Q: How can a small protein grip a surface that mixes aromatic rings, proline and other small residues with charged side chains? That is the problem at this site on phosphoglycolate phosphatase from Haemophilus influenzae.

The target sequence is: MNTQFKLIGFDLDGTLVNSLPDLALSVNSALAEFNLPQAPEELVLTWIGNGAPVLIARALDWAKKQTGKVLTETEVKQVTERFNFYYGENLCNVSRLYPNVKETLEILKEKGYVLAVVTNKPTRHVQPVLAAFGIDHLFSEMLGGQSLPAIKPHPAPLYYLCGKFGFEPRQVLFVGDSKNDIIAGHAAGCAVVGLTYGYNYNIPIRESNPDWVFDDFAQLLSIL

The starting minibinder is: MIKIEKLPDDVGYFIEDEDNNLIIEIFKFRFTNEKGERVQRYRISVFDPKKKTRSAIIIDVTESGISIR

Here is the predicted structure of the unmutated complex.
Amino acid sequence: MNTQFKLIGFDLDGTLVNSLPDLALSVNSALAEFNLPQAPEELVLTWIGNGAPVLIARALDWAKKQTGKVLTETEVKQVTERFNFYYGENLCNVSRLYPNVKETLEILKEKGYVLAVVTNKPTRHVQPVLAAFGIDHLFSEMLGGQSLPAIKPHPAPLYYLCGKFGFEPRQVLFVGDSKNDIIAGHAAGCAVVGLTYGYNYNIPIRESNPDWVFDDFAQLLSIL
Amino acid sequence: MIKIEKLPDDVGYFIEDEDNNLIIEIFKFRFTNEKGERVQRYRISVFDPKKKTRSAIIIDVTESGISIR
């Protein structure tokens, strides 16, 4: 057991759950409602990580380049609302936990770590996704994109966890799959694990200089 | 104009200074240090979104006094 760390924070999409197919379906359903082209999954992969408004902004920028169509600010808000509706209908249609995630989280909780989720995913979807995979009860806190005034890569979510649970940043390990996670964790003074299998804009996570790089979620047990 | 948002669980504040385009961020930490002392920590930062710069101070209050770094 590593006595330095007391709390472990986790990203959700691309870290715990492979959510790309359901996210892509929901983006494309929203685009179709506005008579816009369908985006391939490999392109949607590069849009994920900065919250729903940014995801939709990137999708609409791509659609504009395909069609020349420019949406009003009101229409952009409407597309975002329709994405959230479709995604609420498709939270776990084909999404799956990554290998070893549930088993490893159970071991970490049994070892006495406080576990938390920190995601830019819309707050209302966080608990239902975790519950669908039977892992919601393992977490003492779940922060989504609307839980705080700032999201990753801002360090606020990690400072919030420190305040709530009574830990210093050096006692917090953050686990994620994108540069947003590395930047947020290091800005807060936390150590960060980068996972290679998630969503990092087609850039190897090692290039973002995490403190550890792992290919499999179970490798967390080698340092915890 | 000053807009103040209290964070959940009394862990801090975000304070938007609209006139100067600055965000003041206050986080309150309470923990026990390696010597077994109770520490009340305040991390206070000012963020300038236009220049993308942030500076912070840390104030620790213990039984033995107040320190700043």

A: It has to cover the nonpolar patches while accommodating the polar groups beside them. None of these binders has been made or assayed, so structures and binding effects alike are predictions. The binder has 69 residues, and every higher residue number here belongs to the target. Each candidate is compared with the template, the best design so far.

Q: What does asparagine in place of the binder's Asp9 do?

A: It is predicted to be tolerated, without gain, so the template stays. This loop residue loses its salt bridge to Lys164 but still touches it and hydrogen-bonds to Tyr160. Relief of repulsion from nearby Glu141 may offset the loss.

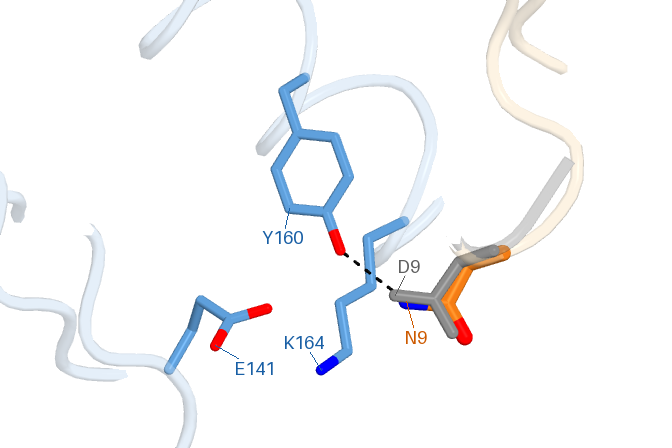
Asparagine (orange) in place of Asp9 (gray), with target Glu141, Tyr160 and Lys164 (blue). Throughout, dashed lines are the polar contacts of just the one model drawn; the description keeps to bonds found in a majority of the models.

Q: And arginine in place of Phe47?

A: The modelled interaction is about the same. Phe47, on strand 4, has no consistent target contact. Arginine only grazes His154, while binder Arg54 loses its hydrogen bond to that histidine.

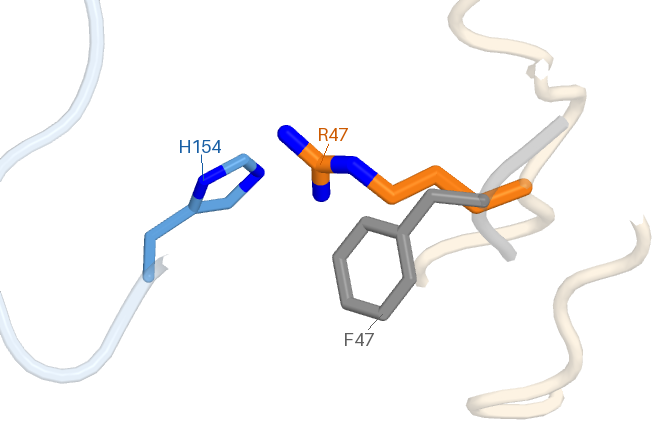
Arginine in place of Phe47, with target His154.

Q: What about tryptophan in place of Phe31?

A: This candidate is slightly superior by the score and becomes the template. Both rings rest against Glu168 from strand 3, and the larger one may cover it better.

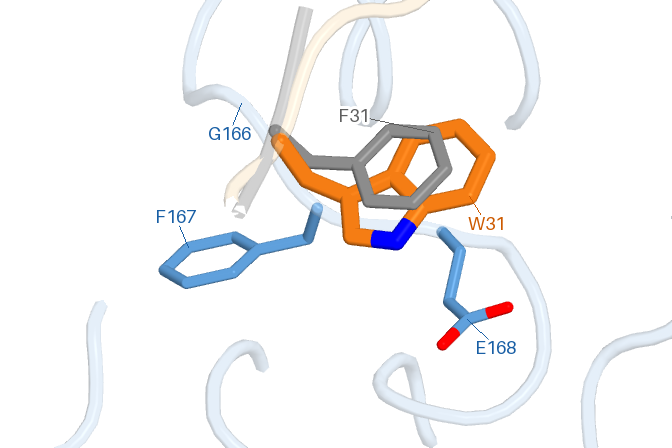
Tryptophan in place of Phe31, with target Gly166, Phe167 and Glu168.

Q: With Trp31 present, how does arginine in place of Phe47 fare?

A: Again the prediction hardly moves, and phenylalanine stays. Arginine brushes Ala150 and His154, and Trp31 gains a hydrogen bond to Glu168, but Glu5 leaves Pro149 and Arg54 loses its bond to His154.

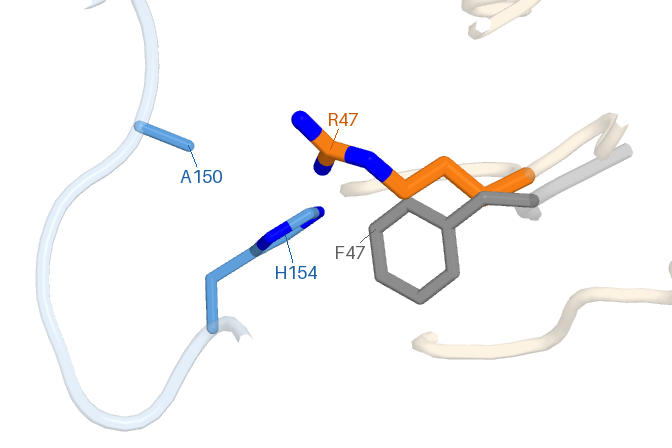
Arginine in place of Phe47, with target Ala150 and His154.

Q: Serine in place of Thr53?

A: The substitution is predicted to be tolerated but is not kept. Neither side chain steadily reaches the target from strand 5. Trp31 adds contact with Phe167 and a hydrogen bond to Glu168, to no evident benefit.

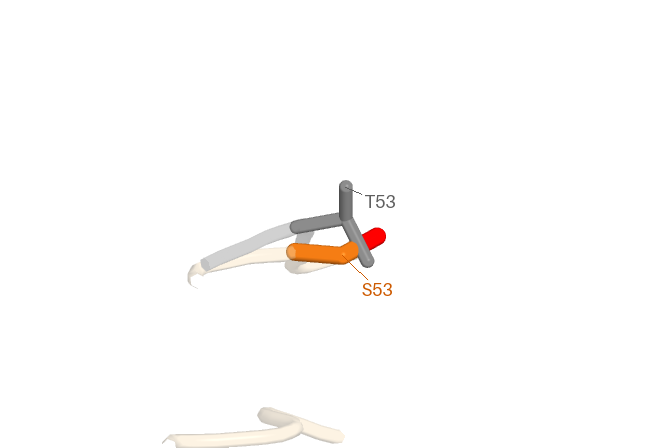
Serine in place of Thr53, with no target residue near enough to draw.

Q: What does asparagine in place of Asp9 do on this template?

A: It comes out level by the score, so aspartate remains. As before, the salt bridge goes and the Tyr160 hydrogen bond survives. Binder Phe29 also slips off Tyr159 and Pro169.

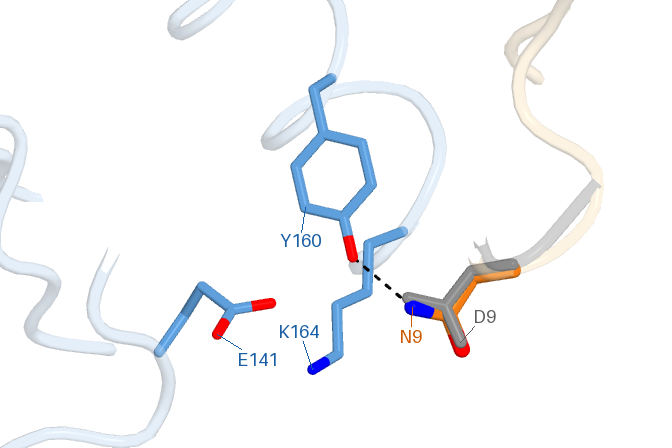
Asparagine in place of Asp9, with target Glu141, Tyr160 and Lys164.

Q: How about tyrosine in place of Phe27?

A: The modelled interaction gets weaker. Either ring on strand 3 lies against Ala156 and Tyr159. Elsewhere Arg30 and Trp31 gain contacts, while Phe14 loses Ala150 and Arg54 its bond to His154. The added hydroxyl may be costly to bury, though the contacts do not settle this.

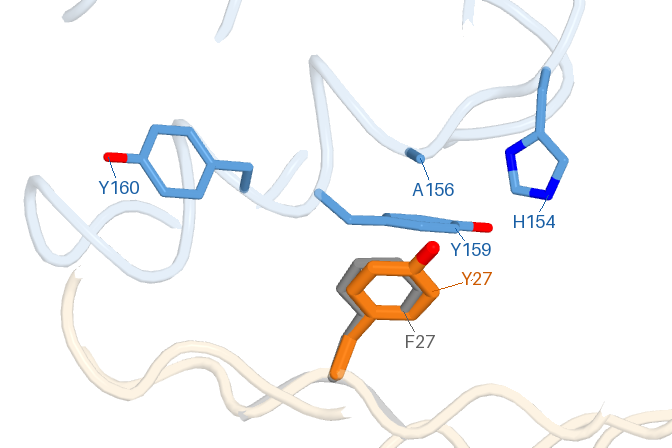
Tyrosine in place of Phe27, with target His154, Ala156, Tyr159 and Tyr160.

Q: Histidine in place of Arg54?

A: It is predicted to be tolerated, leaving the template unchanged. This strand 5 position gives up its hydrogen bond to His154 and makes no lasting contact, while Trp31 picks up Phe167 and a bond to Glu168.

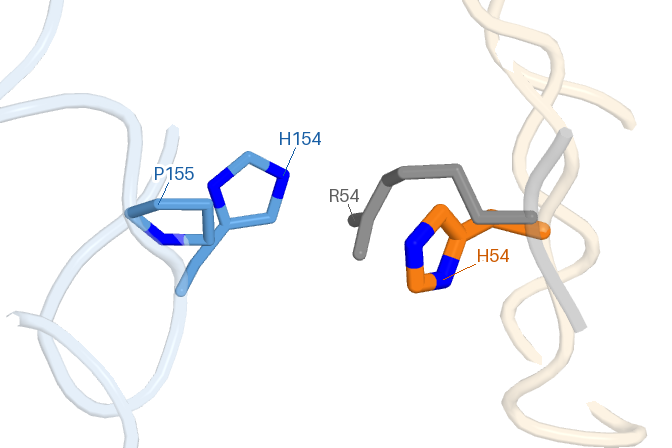
Histidine in place of Arg54, with target His154 and Pro155.

Q: And methionine in place of Phe29?

A: The modelled interaction gets much stronger, making this the new template. On strand 3, methionine keeps the ring's contacts with Tyr159 and Cys162 but drops Pro169. Meanwhile Phe27 reaches His154 and Trp31 reaches Phe167. A flexible, slimmer side chain may let both neighbours settle closer.

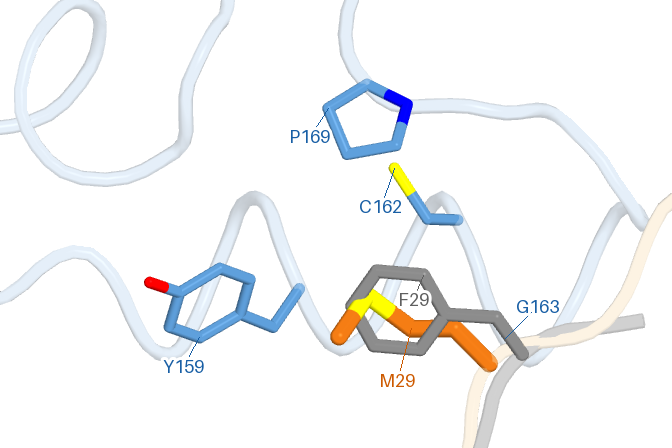
Methionine in place of Phe29, with target Tyr159, Cys162, Gly163 and Pro169.

Q: What follows from glutamate in place of Arg54?

A: Little changes by the score, and arginine is retained. Here it only skims His154. Glutamate has no stable contact, and Phe27 loses its hold on that histidine. Even the sign of the charge seems unimportant at this position.

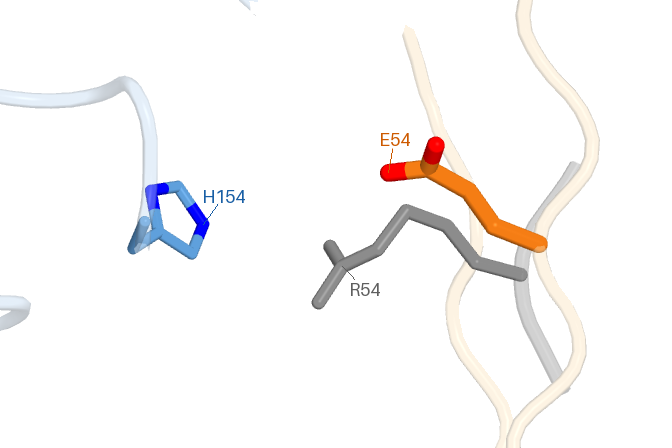
Glutamate in place of Arg54, with target His154.

Q: Tyrosine in place of Asp9?

A: That is predicted to be severely damaging. Tyrosine still touches Tyr160 and Lys164 but forms neither the hydrogen bond nor the salt bridge, and Phe27 loses His154. Since asparagine does without the salt bridge, the missing hydrogen bond or the added bulk is the likelier cause.

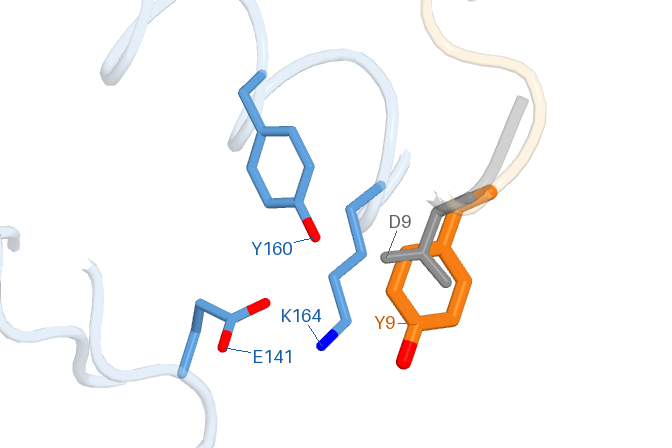
Tyrosine in place of Asp9, with target Glu141, Tyr160 and Lys164.

Q: What about valine in place of Trp31?

A: This candidate is far inferior by the score. Tryptophan lies across Phe167 and Glu168, whereas with valine the binder cannot be placed reliably. A short, branched side chain probably cannot span that patch.

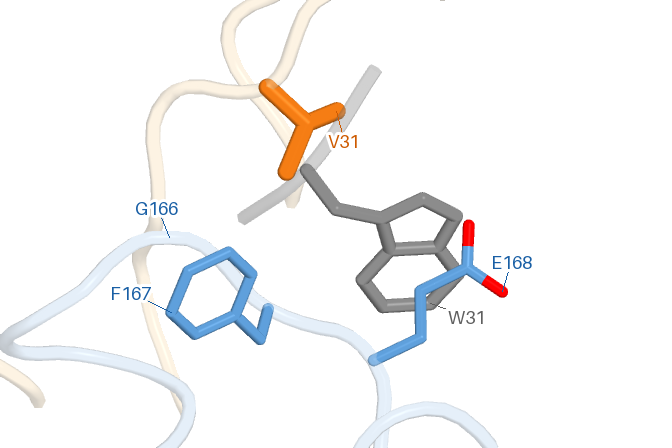
Valine in place of Trp31, with target Gly166, Phe167 and Glu168.

Q: And arginine in place of Phe14?

A: The modelled interaction gets much weaker. Phe14 covers Pro149 and Ala150 from strand 2, and with arginine the binding arrangement is too uncertain to describe. A charged group presumably suits these nonpolar residues poorly.

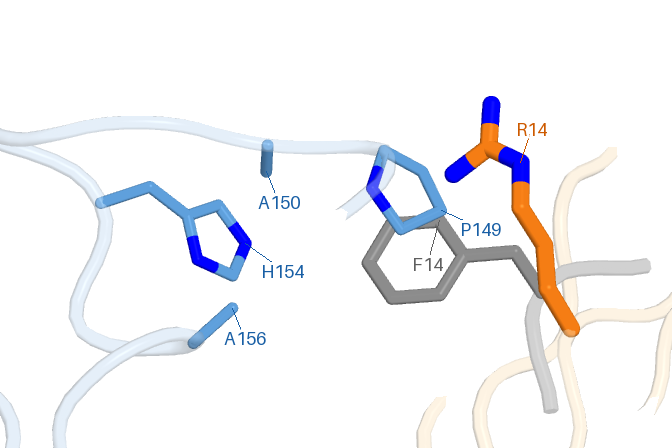
Arginine in place of Phe14, with target Pro149, Ala150, His154 and Ala156.

Q: Threonine in place of Val11?

A: It is predicted to be advantageous and joins the template. Both loop residues sit against Tyr160 and Gly163, so the contacts do not explain the gain. Threonine has valine's branched shape, and its hydroxyl might suit a partly exposed spot.

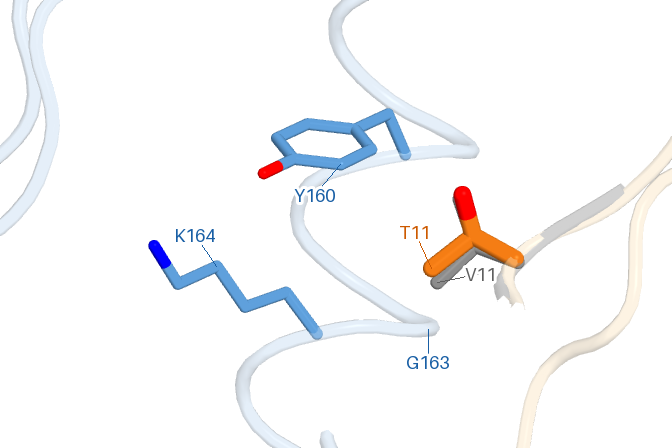
Threonine in place of Val11, with target Tyr160, Gly163 and Lys164.

Q: How does serine in place of Trp31 fare?

A: It is predicted to be very damaging. Serine touches and hydrogen-bonds to Glu168 but loses Phe167. Along the same strand, Phe27 leaves His154, Met29 leaves Tyr159, and Arg30 loses its bond to the Gly163 backbone. New contacts by Phe14 and Met29 apparently cannot compensate.

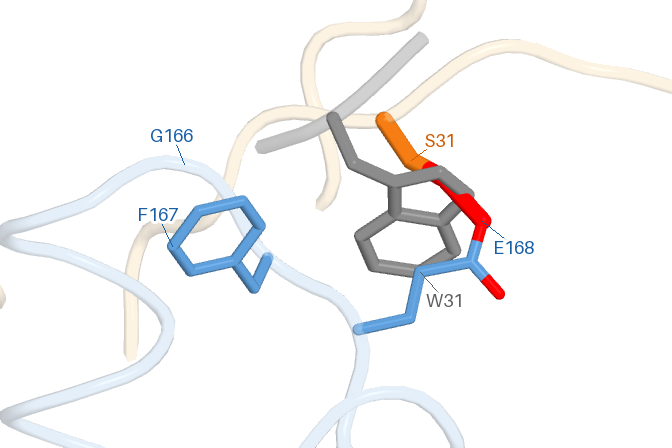
Serine in place of Trp31, with target Gly166, Phe167 and Glu168.

Q: And phenylalanine in place of Trp31?

A: By the score it is inferior, so tryptophan stays. The smaller ring still meets Phe167 and Glu168, but the Asp9 salt bridge and Arg30's bond to Gly163 disappear, despite added contacts by Met29 and Glu34. The loss is milder than with valine or serine, suggesting that ring area matters.

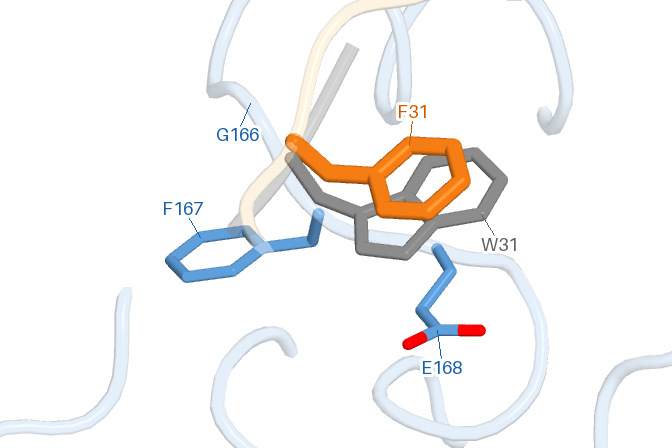
Phenylalanine in place of Trp31, with target Gly166, Phe167 and Glu168.

Q: Which design is best overall?

A: The one carrying Thr11, Met29 and Trp31. It is far superior to the start by the score, and its interface is predicted with confidence.

Its sequence is: MIKIEKLPDDTGYFIEDEDNNLIIEIFKMRWTNEKGERVQRYRISVFDPKKKTRSAIIIDVTESGISIR

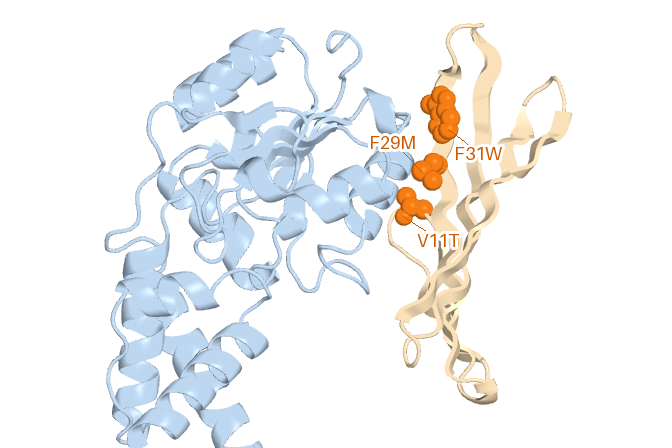
The final complex, with the target pale blue, the binder pale orange, and binder Thr11, Met29 and Trp31 as orange spheres.

Q: So what does this target want from a binder?

A: The predictions favor a nonpolar row along strand 3: phenylalanine at 27 against Ala156 and Tyr159, flexible methionine at 29 against Tyr159 and Cys162, and broad tryptophan at 31 over Phe167 and Glu168. Nearby, Phe14 covers Pro149 and Ala150. In the loop, they favor threonine at 11 and a compact side chain at 9 that can hydrogen-bond to Tyr160, charged or not.

They disfavor shrinking position 31, arginine at 14, and tyrosine at 9 or 27. The substitutions at 47, 53 and 54 make little difference. Polar links from Glu25 to His154, Arg43 to Tyr159 and Glu34 to Arg170 also appear in the modelled interface, but no candidate tests their worth.